Side-chain replacements in a minibinder against a Tepidicaulis protein

The target is a conserved protein from Tepidicaulis.

Target sequence: MRAPVLLIRLRPWQDVEWERARATLEAAHPDTPFWLLSAGQPLPSWAGAFFHEIWQDGAPRGPGRWLSLMRRLSWGGFAVIYDGEGPEDGAAQIKLWRFLVRPAPEWRVLRL

Starting binder sequence: SRRRPEAFTFNFRDKETGETSEITVYVSEEQTSVEEARTRFARLLREAEENPVDEETLRQLRAFREFVERLAA

This is the structural model for those sequences.
Amino acid sequence: MRAPVLLIRLRPWQDVEWERARATLEAAHPDTPFWLLSAGQPLPSWAGAFFHEIWQDGAPRGPGRWLSLMRRLSWGGFAVIYDGEGPEDGAAQIKLWRFLVRPAPEWRVLRL
Amino acid sequence: SRRRPEAFTFNFRDKETGETSEITVYVSEEQTSVEEARTRFARLLREAEENPVDEETLRQLRAFREFVERLAA
């Protein structure tokens, strides 16, 4: 299996933002498995056909949940992780994750 | 129909906060390899070891195991 690409979405996105995200991922990573980390907001109807796996837990509240998510990020073997520019506290979380996730994937900011 | 992924949904509850983490896995017999399925199943079992799971999630884990077994047959 090719190394998957993870998209992180920590805030609600408008339809146009979803379309831009999909277009960006498809253009940059043809024939690549896509995974989604989301903070529990509604998903577009096509998400199940596009993403191989969806994590609805992008805003962990306890240290156990935070550690479990860190382990999943590290174990996922992602080649690239896209930061969808979430809320300010989500940005701090992503900065810490970029420091701690190993093996380190390439991190990109997705302009929406 | 042309895109026929099976979906399995798992809910893992945080012991400290009671908050639920939801993972949905999309797989298909046409596109998912046995090795990929086994790897994904092993990860889900690790999550279940670390977090309490309810009856529905246990059913989903068993259903996903059966999917893996079908691929391996």

All structures and changes in binding described here are computed predictions, unconfirmed by measurement.

What does E22D/E36K do to the binding of the starting design, the first baseline? Predicted binding becomes much weaker. In the baseline, the binder's Glu22, on its second strand, pairs backbones with target Gln56, and Glu36, on its first helix, rests against target Met1. One replacement shortens a side chain and the other reverses a charge, but the variant has no reliably modelled position on the target to show which matters.

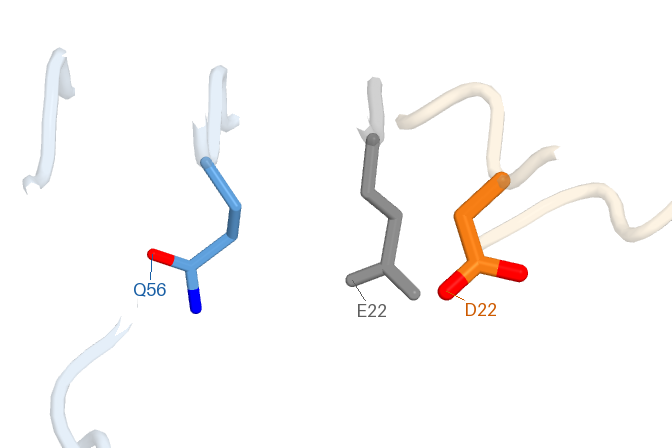
E22D overlaid on the baseline near target Gln56, with the old side chain gray, the new one orange and the target blue. Each close-up shows one of several predicted models, with close polar atoms joined by dashes; some don't hold up in repeat predictions, and the text doesn't count them.

Would V25N/E50H hurt the binder's grip? Yes, it is expected to loosen it greatly. The binder's Asn25 adds a hydrogen bond to target Glu53, which valine simply lay against, but binder Arg40 loses its salt bridge to that glutamate. His50 touches target Arg71 without the salt bridge Glu50 made. The new contacts may be poor compensation, and asparagine generally suits a strand less well than valine.

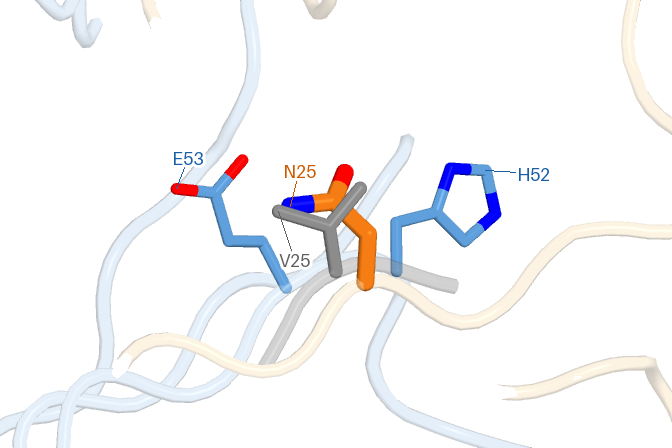
V25N beside target His52 and Glu53.

Is T20N/R40S at least as good as the baseline? No, its predicted binding falls short. The binder's Arg40 hydrogen-bonds to the backbone of target His52 and pairs with target Glu53, whereas serine only grazes that glutamate. Binder Thr20 has little contact to lose, so removing the long, positive arginine is the likelier cause.

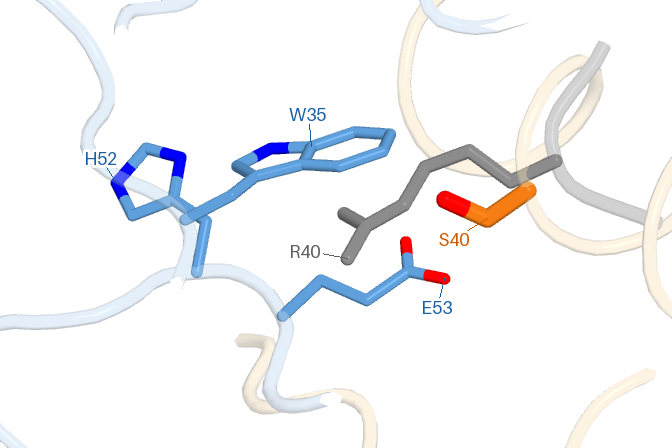
R40S with target Trp35, His52 and Glu53.

How does R43A/E47I affect binding? It becomes far weaker in the prediction. The binder's Arg43 lies against target Trp35 and Trp75 and forms a salt bridge with Glu53, while binder Glu47 bonds to target Ser68 and Arg72. Alanine and isoleucine cannot supply those polar links, which may be why no dependable complex emerges.

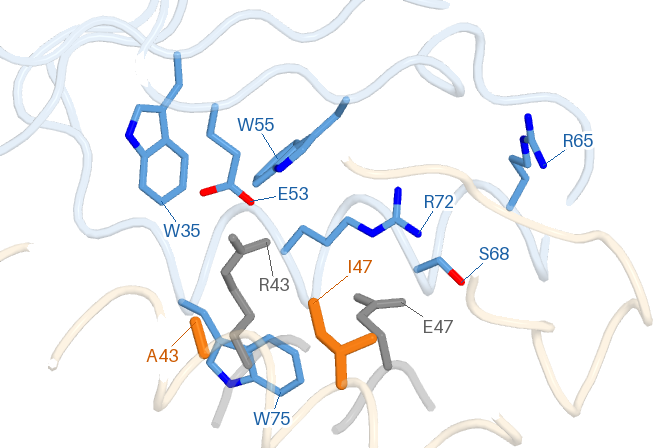
R43A/E47I among target Trp35, Glu53, Ser68, Arg72 and Trp75.

Would P5R/S21L weaken the binder's hold? No, it is predicted to strengthen it, and this variant becomes the baseline. Where Pro5 in a binder loop only brushed target Gly48, Arg5 hydrogen-bonds to the backbone of Gly48, Ala49 and Phe51, and to His52. The binder's Leu21 trades serine's hydrogen bonds with target Asp57, Arg65 and Arg72 for packing against Arg72. The loop anchor, the larger nonpolar side chain or both could account for the gain.

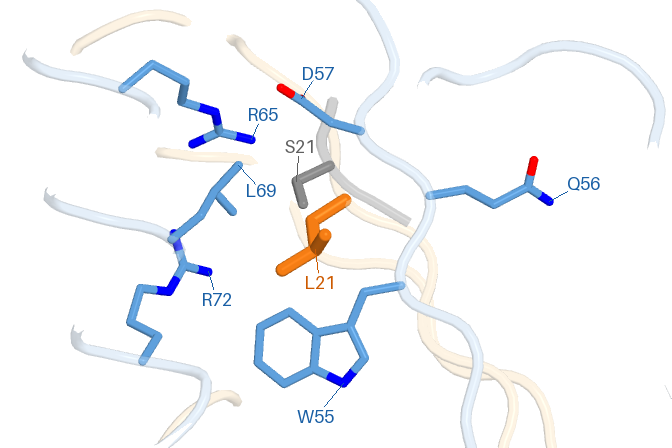
S21L with target Trp55, Asp57, Arg65, Leu69 and Arg72.

Does Y26T/R43M clear this new bar? No, computed binding falls far below it. The binder's Thr26 keeps the backbone pairing with target His52 but lacks tyrosine's reach to Gly48 and Ile54. Its Met43 touches target Trp75, giving up arginine's contact with Trp35 and salt bridge with Glu53. Either loss could contribute.

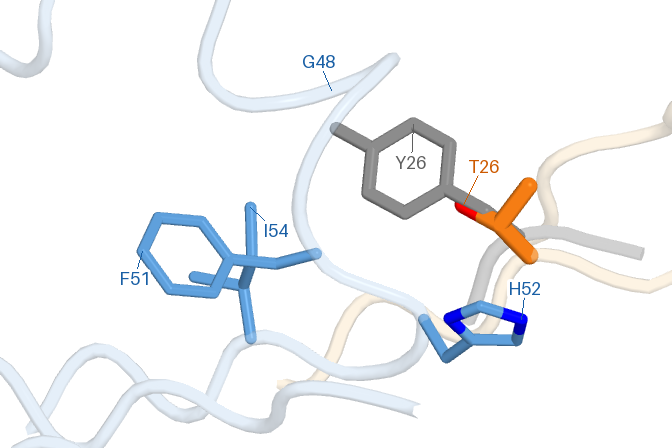
Y26T near target Gly48, Phe51, His52 and Ile54.

What consequence does E22L/E47K have? Modelled binding weakens. The binder's Leu22 preserves the backbone pairing with target Gln56 and adds some packing. Its Lys47, however, has no lasting contact where glutamate formed a salt bridge with target Arg72. Placing a positive charge opposite an arginine is the more plausible problem.

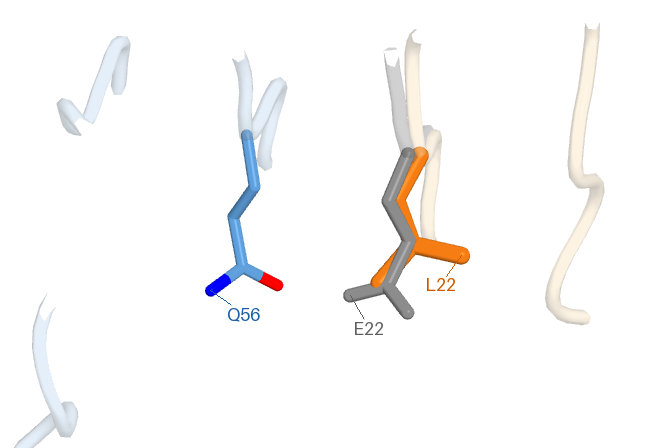
E22L next to target Gln56.

Would E22R/E47R cost the binder some grip? Yes, weaker binding is expected. Binder position 22 again stays paired with target Gln56, since that bond uses the main chain. The binder's Arg47 merely skims target Trp55 and Arg72, and its Glu19 now sits near the similarly charged target Asp57. As in the previous round, the missing salt bridge is a likely factor.

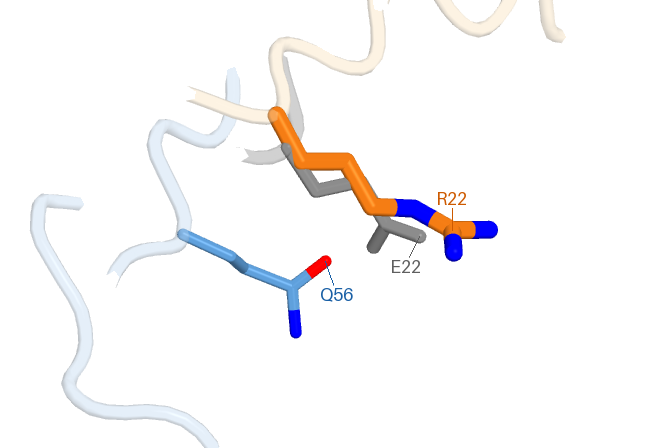
E22R alongside target Gln56.

Does E22V/R43L measure up to the baseline? No, it is predicted to bind less well. The binder's Val22 retains the backbone bond to target Gln56, and Leu43 settles against target Trp35 and Trp75. That packing apparently fails to offset what disappears: the salt bridge to target Glu53 and the packing of binder Glu19 against target Arg65.

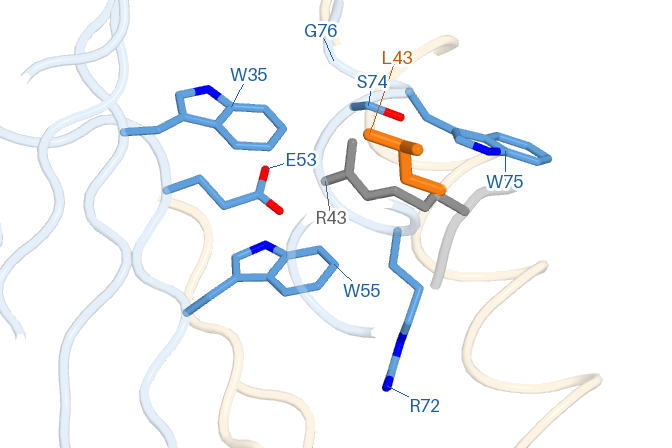
R43L among target Trp35, Glu53, Trp55 and Trp75.

What happens with L21V/E47M? Predicted binding drops sharply. The binder's Leu21 and Glu47 both engage target Arg72, and neither successor does: the shorter Val21 meets target Asp57, and the neutral Met47 meets target Trp75. Letting go of Arg72 seems to outweigh a new salt bridge between binder Glu16 and target Arg71.

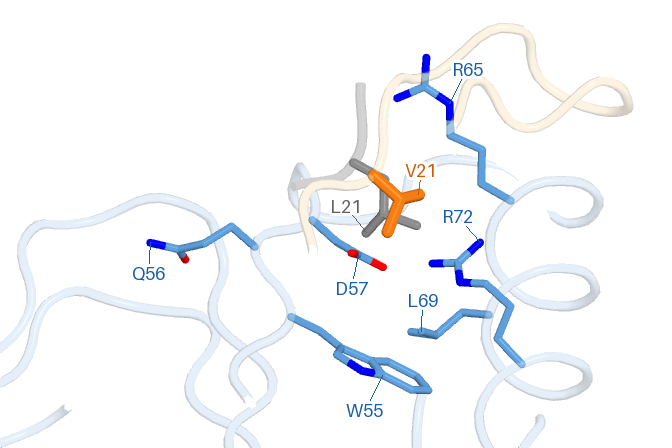
L21V with target Trp55, Asp57, Leu69 and Arg72.

Would R3M/R40K harm binding? Yes, the prediction is for a weaker hold. Binder position 3 makes no consistent contact before or after. The binder's Lys40 keeps the salt bridge with target Glu53 but loses the hydrogen bond to the His52 backbone. This suggests that charge alone is not enough, and that arginine's branched tip helps by serving both partners.

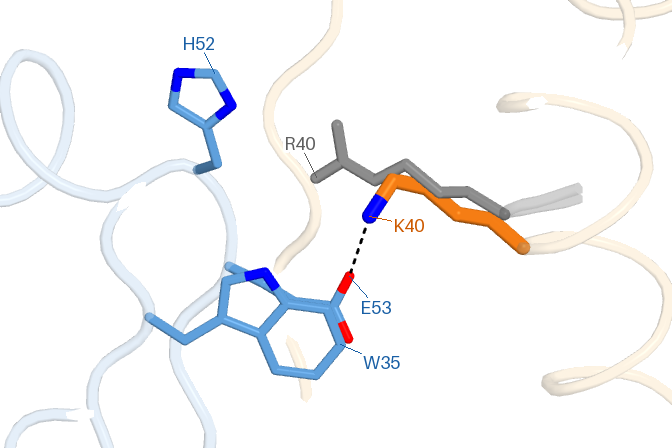
R40K beside target Trp35, His52 and Glu53.

Can E22Y/Y26D match the baseline? No, it is computed to fall well short. The binder's Glu22 and Tyr26 pair with the backbone of target Gln56 and His52, and the tyrosine also covers Gly48 and Ile54. A small, charged aspartate is probably a poor substitute for that ring, though the variant cannot be placed on the target with enough certainty to read its contacts.

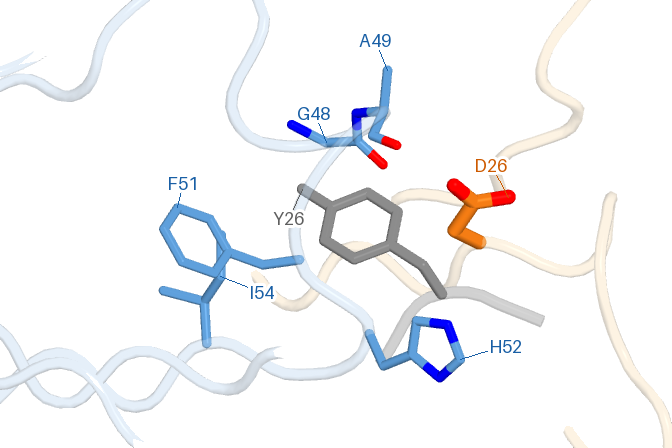
Y26D overlaid on the baseline near target Gly48, His52 and Ile54.

What effect does T20Y/E47W have? Binding is predicted to weaken. The binder's Tyr20 loses the backbone hydrogen bond that threonine made to target Arg65 and hardly reaches the target. Its Trp47 leans on target Trp55 and Arg72 but cannot form a salt bridge, so bulk may be no substitute for a negative charge here.

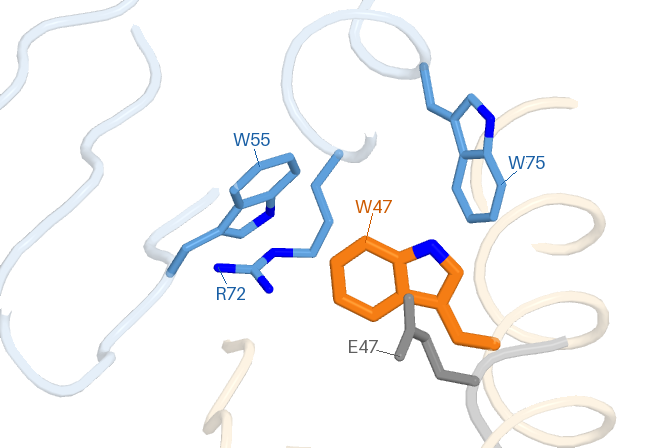
E47W with target Trp55, Arg72 and Trp75.

Would E19H/L21N loosen the grip? Yes, and by a large predicted margin. The binder's Glu19 forms salt bridges with target Arg61 and Arg65, while histidine finds no stable partner. Its Asn21 hydrogen-bonds to target Asp57 in place of leucine's packing on Arg72. Lost charge pairing and the return to a polar residue at position 21 may both count.

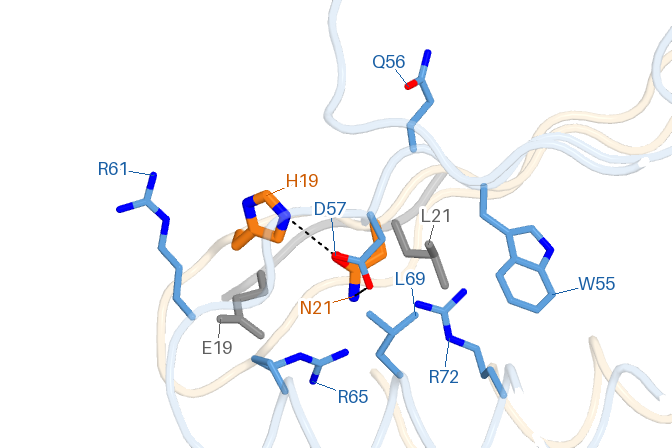
E19H/L21N among target Asp57, Arg61, Arg65 and Arg72.

Does E22Q/E69D reach the baseline's standard? Yes, it surpasses it in predicted binding and becomes the new baseline. The binder's Gln22 pairs with target Gln56 just as glutamate did, and position 69, on the binder's second helix, has no lasting contact either way. Elsewhere, binder Arg43 gains contact with target Trp55, and binder Glu19 stops packing against target Arg65. These contacts do not clearly explain the gain.

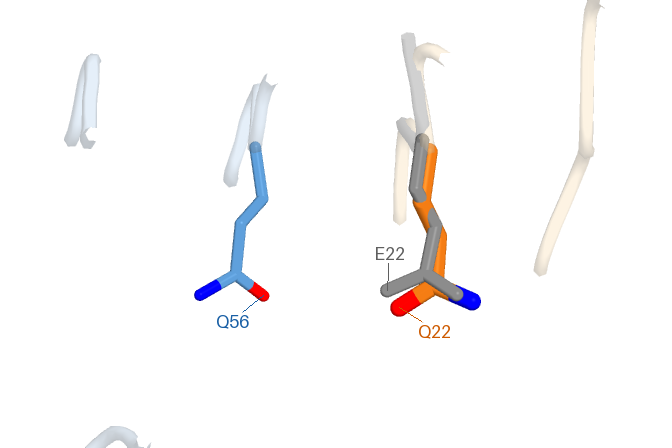
E22Q next to target Gln56.

How does binding respond to R5Q/E19R? It is expected to become much weaker. The binder's Gln5 holds the backbone of target Gly48 but releases Ala49 and Phe51. Its Arg19, replacing a glutamate that rests on target Ala59, gains a salt bridge with Asp57 but approaches the positive Arg61. Binder Thr20 also loses its backbone pairing with target Gly58. A reduced loop anchor and charge repulsion are both plausible causes.

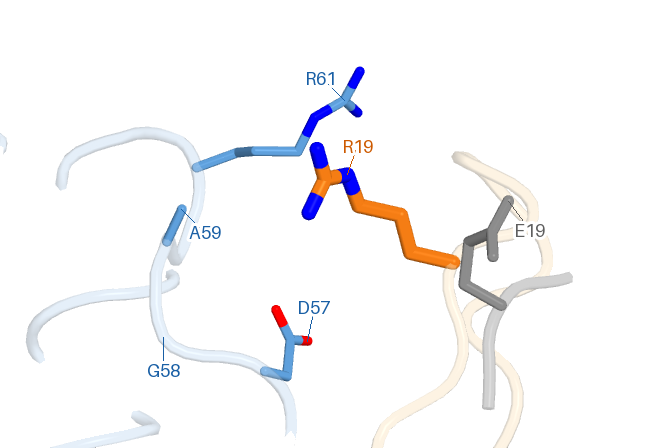
E19R near target Asp57, Gly58, Ala59 and Arg61.

Would V25R/Y26F impair the hold on the target? Yes, severely, according to the prediction. The binder's Phe26 keeps tyrosine's contacts, but Arg25 only grazes target His52 and Glu53, where valine sat against Glu53. The binder shifts, and its Thr20 and Arg40 lose their hydrogen bonds to target Gly58 and His52. The long arginine is the likelier culprit, although this round does not isolate it.

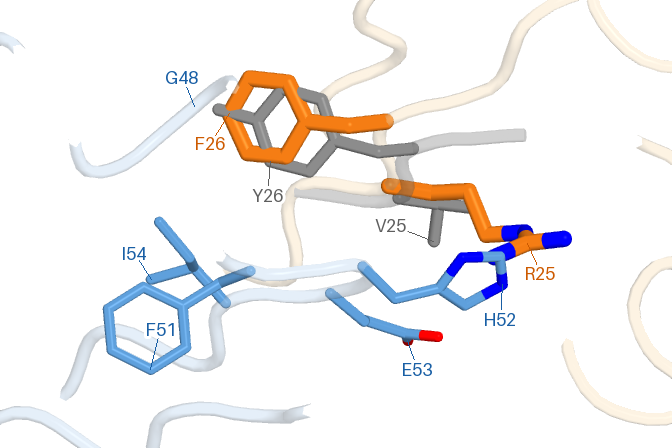
V25R/Y26F with target Gly48, His52, Glu53 and Ile54.

Is R43K/N51Y a match for the baseline? No, its modelled binding is weaker. In this baseline, binder Arg43 lies against target Trp35, Trp55 and Leu73. Lysine exchanges all that for a hydrogen bond to the backbone of target Trp75, while binder position 51 remains at the fringe. Arginine's broad, flat tip probably suits the tryptophan-rich patch better.

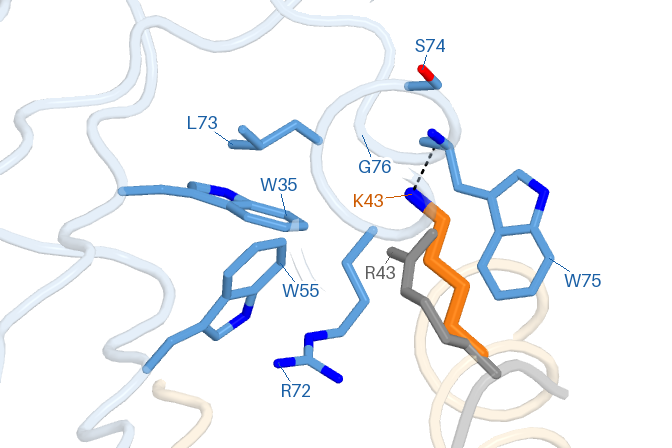
R43K among target Trp35, Trp55, Leu73 and Trp75.

What does T20V/V25R mean for binding? The prediction is a large loss. The binder's Arg25 now forms a salt bridge with target Glu53, yet binder Arg40 again loses its bond to the target His52 backbone. The binder's Val20 gives up the pairing with target Gly58, and its Leu21 moves from target Leu69 to Arg72. The new salt bridge appears not to repay the disturbance around it.

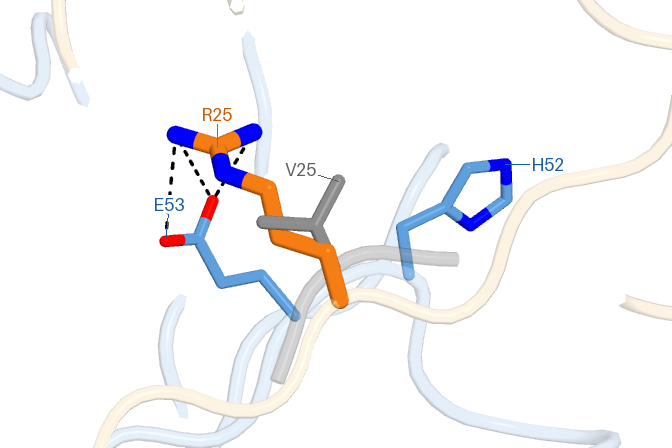
V25R beside target His52 and Glu53.

The best design overall carries P5R/S21L/E22Q/E69D. It is predicted to bind far better than the starting design, and its interface is modelled with confidence.

Final binder sequence: SRRRREAFTFNFRDKETGETLQITVYVSEEQTSVEEARTRFARLLREAEENPVDEETLRQLRAFREFVDRLAA

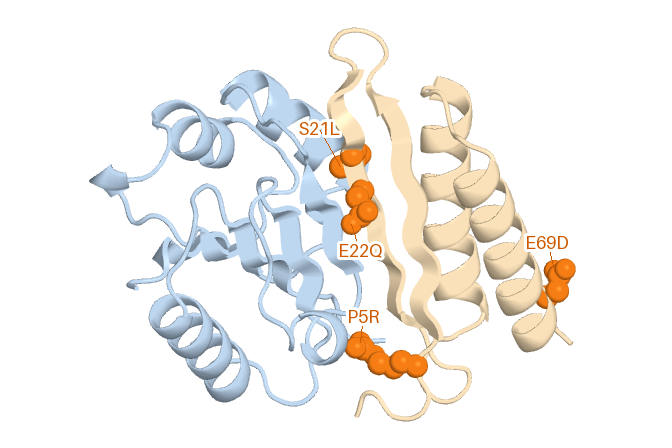
The whole final complex, with the target pale blue, the binder pale orange and the side chains of P5R/S21L/E22Q/E69D as orange spheres.

The predictions favor a binder that lays a strand alongside the target's own, with binder Thr20, Gln22, Thr24 and Tyr26 pairing backbones with target Gly58, Gln56, Ile54 and His52. Because replacements always come in pairs, preferences at single positions are inferences. The intervening side chains appear best kept nonpolar: Leu21 against target Trp55, Asp57 and Leu69, Ile23 against target Glu53 and Trp55, and a compact Val25 against target Glu53. An aromatic ring at binder position 26 covers target Gly48, His52 and Ile54, and neutral glutamine is accepted at position 22.

Around that strand, the predictions favor binder arginines at position 5 for the backbone of target Gly48, Ala49 and Phe51, at 40 for target His52 and Glu53, and at 43 for target Trp35, Trp55 and Leu73. Acidic residues suit the target's arginine-rich side, where binder Glu47 pairs with Arg72, binder Asp14 pairs with Arg65, and binder Glu19 rests on Ala59. The changes to avoid are removing the negative charge at binder position 19 or 47, putting a small or polar residue at 21, placing asparagine or arginine at 25, dropping the ring at 26, and exchanging the anchoring arginines, even for lysine at 40 or 43.